# Designing a minibinder for a DUF4326 domain-containing protein

Target, from Acidobacteria bacterium RBG_16_64_8: MNAYDGHSIYLPATVVVNLRDAPYDVYIGRAGHGEDGYFGNPFKDGTREENIAKFREWFWRRVNSDREYARCVSQLRGKRLGCFCKPLPCHGDVIAAWLDAPDDPDYGL

Starting binder, 73 residues: SEEELEREMREMAEMFLMMMNMIIELVARKMGRKLSFEEKNRIRREYHRAVGENPGGVDIEEFVERMMRELSQ

This is the structural model for those sequences.
Amino acid sequence: MNAYDGHSIYLPATVVVNLRDAPYDVYIGRAGHGEDGYFGNPFKDGTREENIAKFREWFWRRVNSDREYARCVSQLRGKRLGCFCKPLPCHGDVIAAWLDAPDDPDYGL
Amino acid sequence: SEEELEREMREMAEMFLMMMNMIIELVARKMGRKLSFEEKNRIRREYHRAVGENPGGVDIEEFVERMMRELSQ
Repeated sequence: MNAYDGHSIYLPATVVVNLRDAPYDVYIGRAGHGEDGYFGNPFKDGTREENIAKFREWFWRRVNSDREYARCVSQLRGKRLGCFCKPLPCHGDVIAAWLDAPDDPDYGL
Repeated sequence: SEEELEREMREMAEMFLMMMNMIIELVARKMGRKLSFEEKNRIRREYHRAVGENPGGVDIEEFVERMMRELSQ
């Protein structure tokens, strides 16, 4: 932690990894295999690109309207998010982009 | 084919996740308590390492016993 400014917190980047290829902290895939799928992409009927686009729109609406969901997602910041898709694009990229948007965490509301 | 390879890789990753979560649950059950986020992550890192070091397979009972010893310290 940087001690220069008591009002600033520096956090490492949020990364998405293929859970087969690298250690991960939090699973972000769909329900199954002992996971409830809370952070998963519910859209699966289209192409990868189509499902990610649907997720992006759905995700942004939910983080702006569901305080509990936004709080839970915010706890993923700076962690390794495990998926099955990497190196291909996945919904985890949407989550990581939201978490790591070019702005410091709001420390002093 | 490329499609077959992708499916096989996904199935292997799904099996890996299933085994990981089964091991975490087994450790928690044998220790008689819930595991913290940090304890679960330690198990995840150690299992990932063990799988990489043992291409022929990981002895699950031995791995679980090792984790129980380490988490009891």

The site consists mostly of loops. Binder helix 1 lies against target Leu19, Arg20, Tyr27, His33, Glu35 and Phe84, while helix 2 follows the target from Asp21 to Val26 and reaches its Lys79.

Every structure here, like every gain, loss or tie, is computed rather than measured. Each mutant is made from and compared with the reference, the best design so far. Residues belong to the binder unless identified as the target's.

## Mutant 1

Problem: Would glycine in place of Ala13 make a stronger or a weaker binding candidate?

Solution: Stronger, by prediction. On helix 1, Ala13 rests against target Arg20 and Phe84, which glycine only grazes. Meanwhile, Met12 gains contact with target Arg20, and Met18 with target His33. Glycine usually destabilizes helices, but removing the methyl group may let this one settle closer. This mutant becomes the reference.

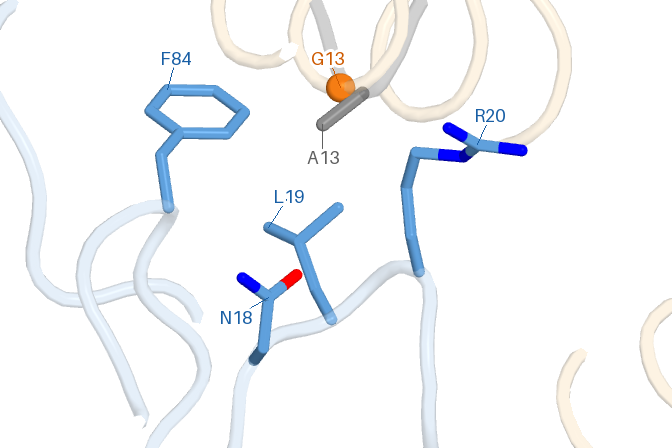
Glycine in place of Ala13 near target Leu19, Arg20 and Phe84, with the old residue gray, the new orange and the target's blue. In every panel, a dashed line is a polar contact in that particular model; the text goes by what most predictions agree on, which may be fewer bonds.

## Mutant 2

Problem: Isoleucine in place of Asn41 improves on the reference. Agree or disagree?

Solution: Disagree; predicted binding is worse. Asn41, on helix 2, hydrogen-bonds to target Asp25. Isoleucine touches target Asp25 and Lys79 but cannot form that bond, perhaps leaving the carboxylate short of a partner.

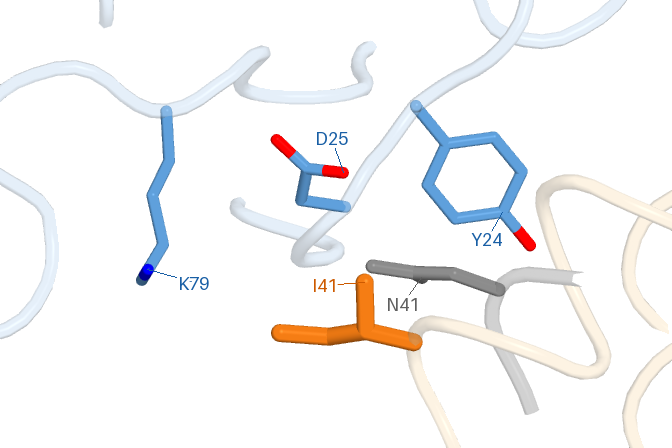
Isoleucine in place of Asn41, beside target Asp25 and Lys79.

## Mutant 3

Problem: Tyrosine in place of Met12, with phenylalanine in place of Gly13: keep or toss?

Solution: Toss; modelled binding worsens greatly. Met12 lies against target Arg20, and Gly13 sits close to target Leu19, Arg20 and Phe84. The mutant cannot be placed reliably. Two aromatic rings may crowd this patch, though neither is tested alone.

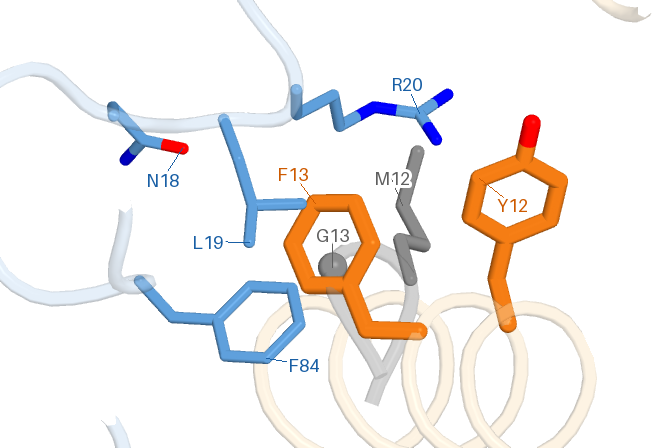
Tyrosine in place of Met12 and phenylalanine in place of Gly13, near target Arg20 and Phe84.

## Mutant 4

Problem: Would phenylalanine in place of His48 strengthen or weaken binding?

Solution: Weaken it, the prediction suggests. His48, on helix 2, hydrogen-bonds to the backbone of target Leu19 and Ala22. Phenylalanine preserves the packing along target Arg20 to Pro23 but loses those bonds, so histidine's ring nitrogens probably matter.

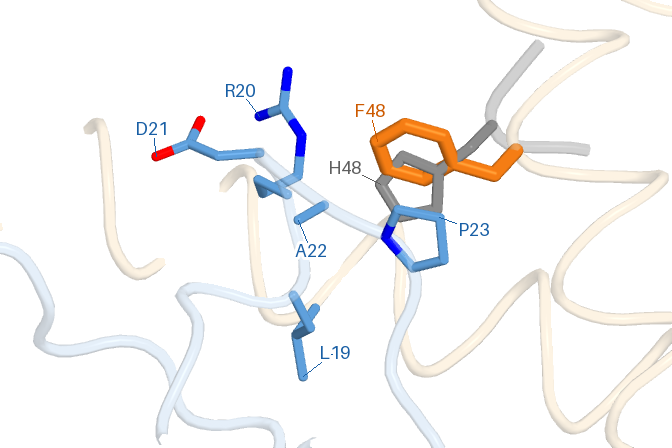
Phenylalanine in place of His48, along target Leu19 to Pro23.

## Mutant 5

Problem: Isoleucine in place of Leu17, with tyrosine in place of His48, makes a better binder. Agree or disagree?

Solution: Disagree; it is predicted to be far worse, with no dependable bound arrangement. Leu17, on helix 1, nestles among target Leu19, Tyr27, His33, Glu35 and Phe84. Isoleucine branches nearer the backbone and may fit poorly, while tyrosine may disrupt His48's hydrogen bonds. Either or both could be responsible.

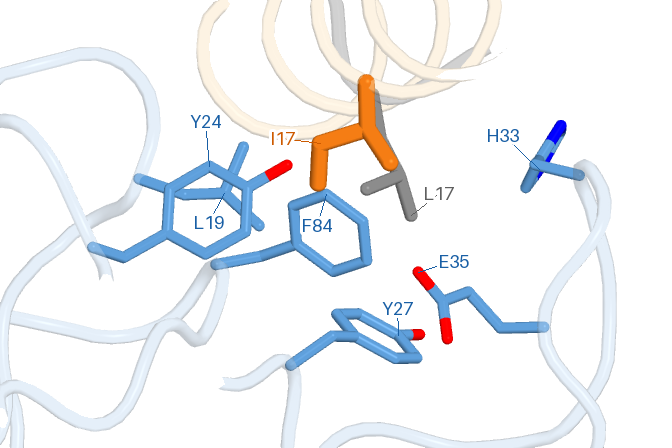
Isoleucine in place of Leu17, overlaid on the reference pose near target Leu19, Tyr27 and Phe84.

## Mutant 6

Problem: Valine in place of Met20: keep or toss?

Solution: Toss; computed binding worsens. Methionine reaches from helix 1 to target Tyr24, which the shorter valine hardly meets. Glu6 gains contact with target Leu88, and a His48 hydrogen bond shifts along the target backbone from Leu19 to Arg20. Reduced reach plausibly explains the loss.

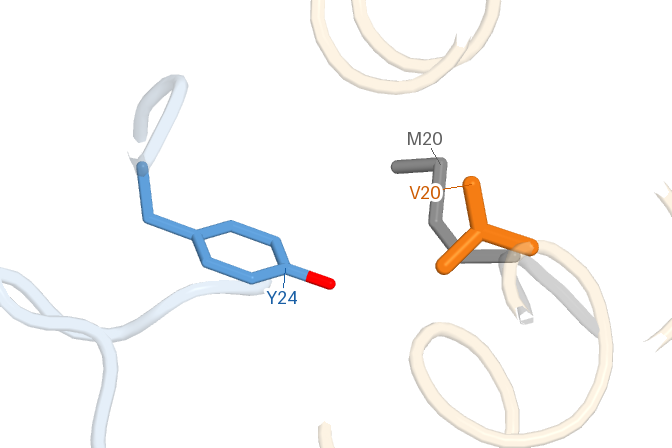
Valine in place of Met20, beside target Tyr24.

## Mutant 7

Problem: Would isoleucine in place of Glu14, with aspartate in place of Asn41, give a stronger or a weaker candidate?

Solution: Far weaker, as modelled, and its position on the target is uncertain. Glu14, on helix 1, lies against target His33 and Phe84. Isoleucine may fit badly there, and aspartate may repel target Asp25, but their effects cannot be separated.

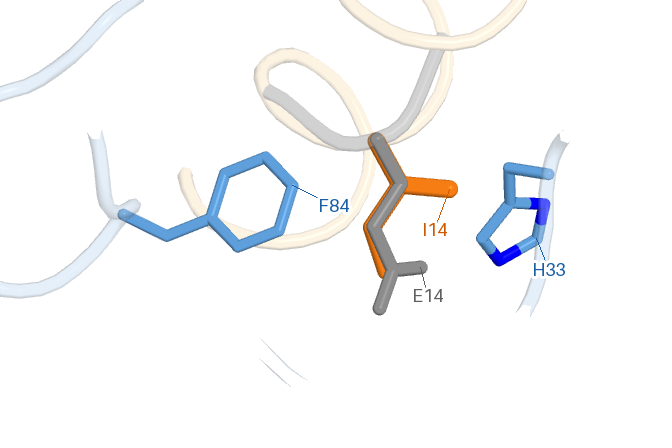
Isoleucine in place of Glu14, beside target His33 and Phe84.

## Mutant 8

Problem: Arginine in place of Glu14, with serine in place of Arg45, beats the reference. Agree or disagree?

Solution: Disagree; predicted binding falls sharply, and no trustworthy complex emerges. Arg45, on helix 2, touches target Pro23 but sits near the like-charged target Arg80. Any relief from removing that charge may be outweighed by serine's shorter reach, or by reversing Glu14's charge beside target His33.

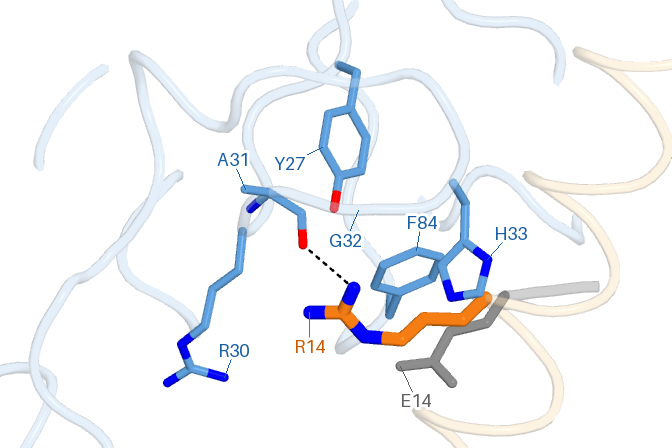
Arginine in place of Glu14, near target Arg30, His33 and Phe84.

## Mutant 9

Problem: Histidine in place of Phe37: keep or toss?

Solution: Toss; binding is expected to worsen. Phe37, on helix 2, covers target Asp25, Val26 and Lys79, whereas histidine makes no lasting contact. This patch apparently prefers the larger, more hydrophobic ring.

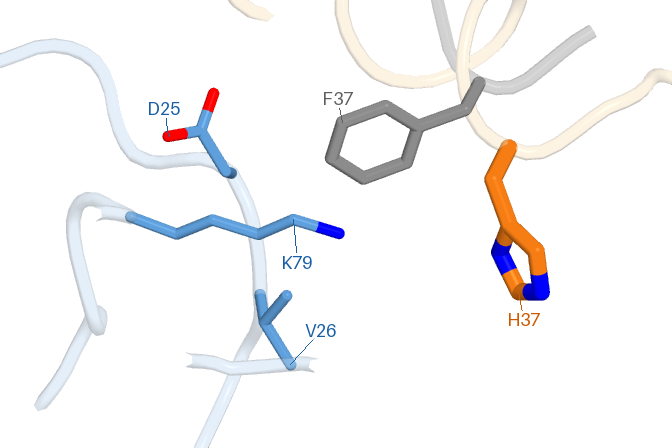
Histidine in place of Phe37, near target Asp25, Val26 and Lys79.

## Mutant 10

Problem: Would glutamine in place of Asn41 make a stronger or a weaker candidate?

Solution: Weaker, by prediction. Glutamine retains the hydrogen bond to target Asp25 and adds one to target Tyr24's backbone, while Glu6 gains contact with target Leu88. However, Phe37 loses target Lys79, and Arg44 loses its bond to target Asp25's backbone. The longer side chain may displace its neighbours.

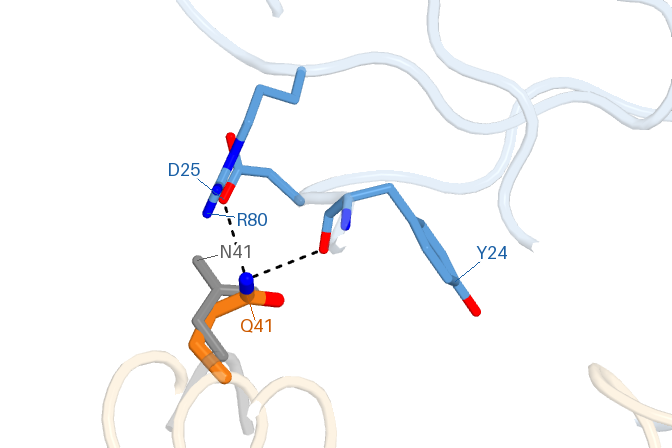
Glutamine in place of Asn41, beside target Tyr24 and Asp25.

## Mutant 11

Problem: Phenylalanine in place of Leu17, with leucine in place of Phe37, improves binding. Agree or disagree?

Solution: Disagree; computed binding is far worse, and the mutant's placement is unresolved. Phenylalanine may overfill Leu17's space by target Tyr27 and Phe84, while leucine may cover target Val26 less well than Phe37 does. Neither explanation is tested separately.

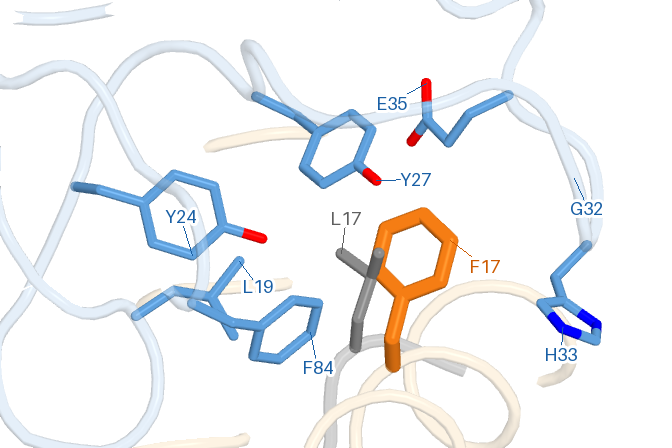
Phenylalanine in place of Leu17, among target Leu19, Tyr27, His33 and Phe84.

## Mutant 12

Problem: Histidine in place of Arg45, with isoleucine in place of Val51: keep or toss?

Solution: Keep; predicted binding improves. Histidine retains arginine's contact with target Pro23, adds a hydrogen bond to target Asp25 and, being mostly neutral, probably eases repulsion from target Arg80. Glu6 also gains contact with target Leu88. Position 51, on helix 2, has no consistent target contact before or after, but it may still contribute. Both substitutions enter the new reference.

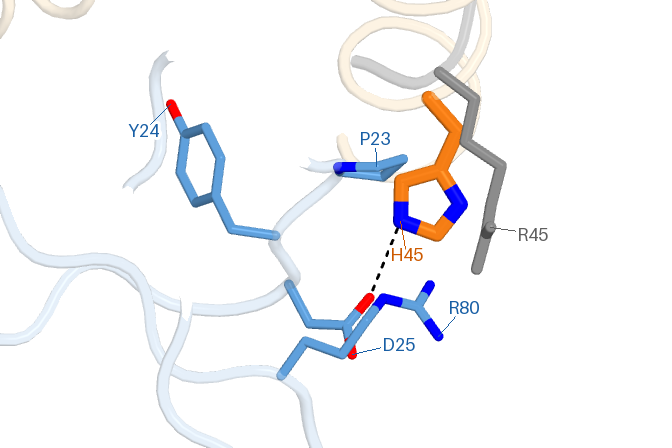
Histidine in place of Arg45, near target Pro23, Asp25 and Arg80.

## Mutant 13

Problem: Would lysine in place of Leu17 strengthen or weaken binding?

Solution: Weaken it greatly, as modelled, leaving no credible bound position. Leucine sits against target Leu19, Tyr27 and Phe84, and burying a charge among these largely nonpolar groups is probably costly, even with target Glu35 nearby.

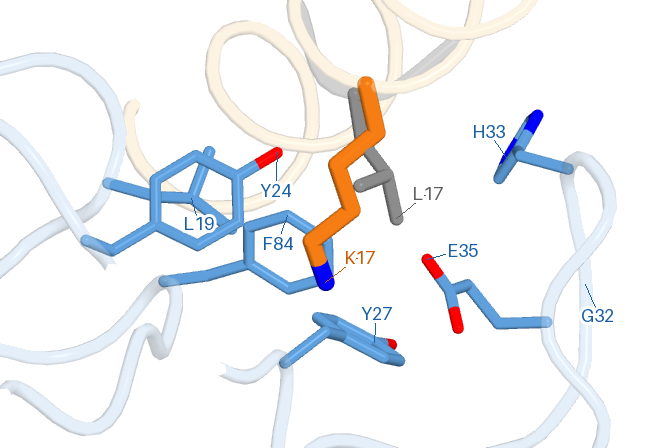
Lysine in place of Leu17, overlaid on the reference pose near target Leu19, Tyr27, Glu35 and Phe84.

## Mutant 14

Problem: Serine in place of Met20, with valine in place of Arg44, makes a better binder. Agree or disagree?

Solution: Disagree; it is expected to bind far worse and cannot be positioned with confidence. In this reference Met20 only brushes target Tyr24, while Arg44, on helix 2, leans on that residue and bonds to target Asp25's backbone. Shortening both side chains may strip support from this loop.

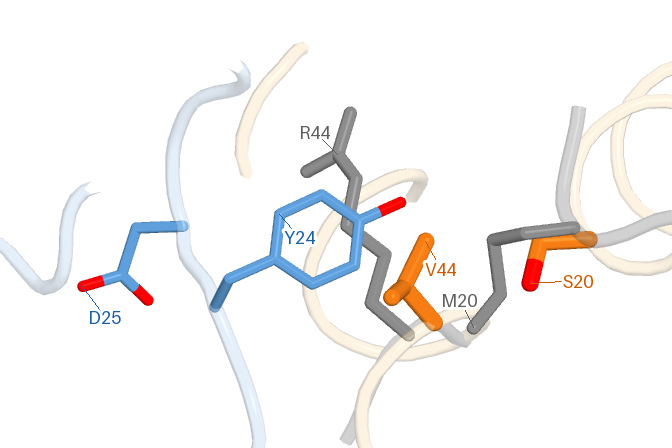
Serine in place of Met20 and valine in place of Arg44, overlaid on the reference pose near target Tyr24 and Asp25.

## Mutant 15

Problem: Glutamate in place of Asn21, with aspartate in place of Glu62: keep or toss?

Solution: Toss; predicted binding drops steeply, with no reliable complex. Asn21, on helix 1, hydrogen-bonds to target Glu35 and the backbone of target His33. Glutamate could lose those bonds and repel the target's acid. Glu62, on helix 3, makes no persistent target contact, so its substitution is a less likely cause, though not excluded.

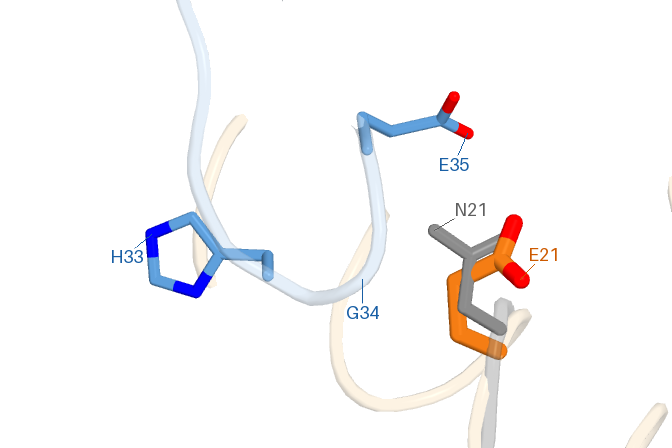
Glutamate in place of Asn21, overlaid on the reference pose near target His33 and Glu35.

## Mutant 16

Problem: Would methionine in place of Phe16, with arginine in place of His45, give a stronger or a weaker candidate?

Solution: Far weaker, the computation suggests. Phe16, on helix 1, contacts target Leu19 and Arg20; methionine keeps only the latter. Arginine lacks histidine's bond to target Asp25 and merely skims target Pro23. Also lost are Glu6's salt bridge to target Arg48, Met12's contact with target Arg20 and His48's bond to target Leu19. Both helices seem to loosen, with each substitution's share unknown.

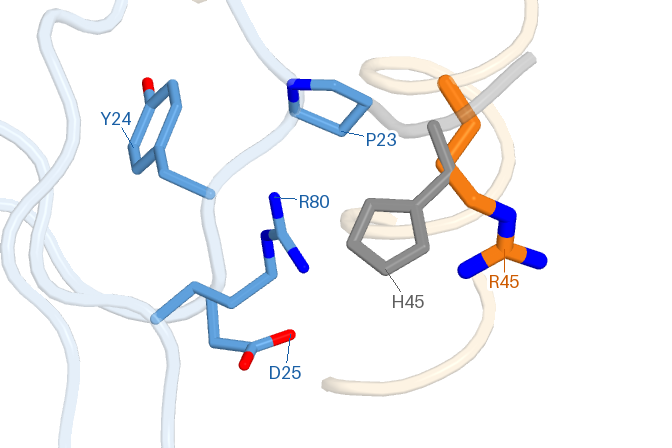
Arginine in place of His45, near target Pro23, Asp25 and Arg80.

## Mutant 17

Problem: Isoleucine in place of Asn41 improves on the present reference. Agree or disagree?

Solution: Disagree; predicted binding is about equal, so the reference stands. Isoleucine still touches target Asp25 but loses the hydrogen bond, and Phe37 loses its contact with that residue. The same substitution is harmful in mutant 2; perhaps His45 now gives the carboxylate the partner it needs.

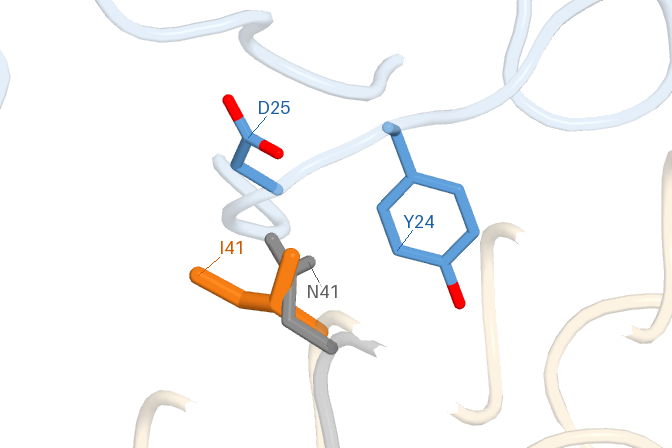
Isoleucine in place of Asn41, beside target Tyr24 and Asp25.

## What this target wants

The best design is mutant 12, predicted to bind far better than the start. It carries glycine in place of Ala13, histidine in place of Arg45 and isoleucine in place of Val51.

Final binder: SEEELEREMREMGEMFLMMMNMIIELVARKMGRKLSFEEKNRIRHEYHRAIGENPGGVDIEEFVERMMRELSQ

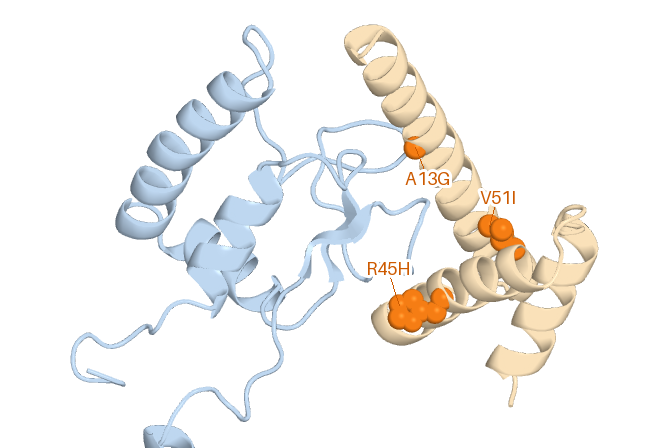
The final complex, with the target pale blue, the binder pale orange and side chains that differ from the start as orange spheres.

On helix 1, the predictions favor minimal bulk at position 13, leucine at 17 against target Leu19, Tyr27 and Phe84, and methionine's reach at 20. Paired substitutions suggest, less firmly, keeping aromatic Phe16 and the neutral amide of Asn21.

On helix 2, they favor a hydrophobic ring at 37, histidine at 48 to bond with the target backbone, and a hydrogen-bonding partner for target Asp25, from Asn41 or apparently His45. The long, polar Arg44 is probably worth keeping too.

They disfavor lysine at 17, glutamine at 41 and a nonpolar ring at 48. More tentatively, they warn against bulky rings at 12 and 13, acids facing target Asp25 or Glu35, and positive charge near target Arg80.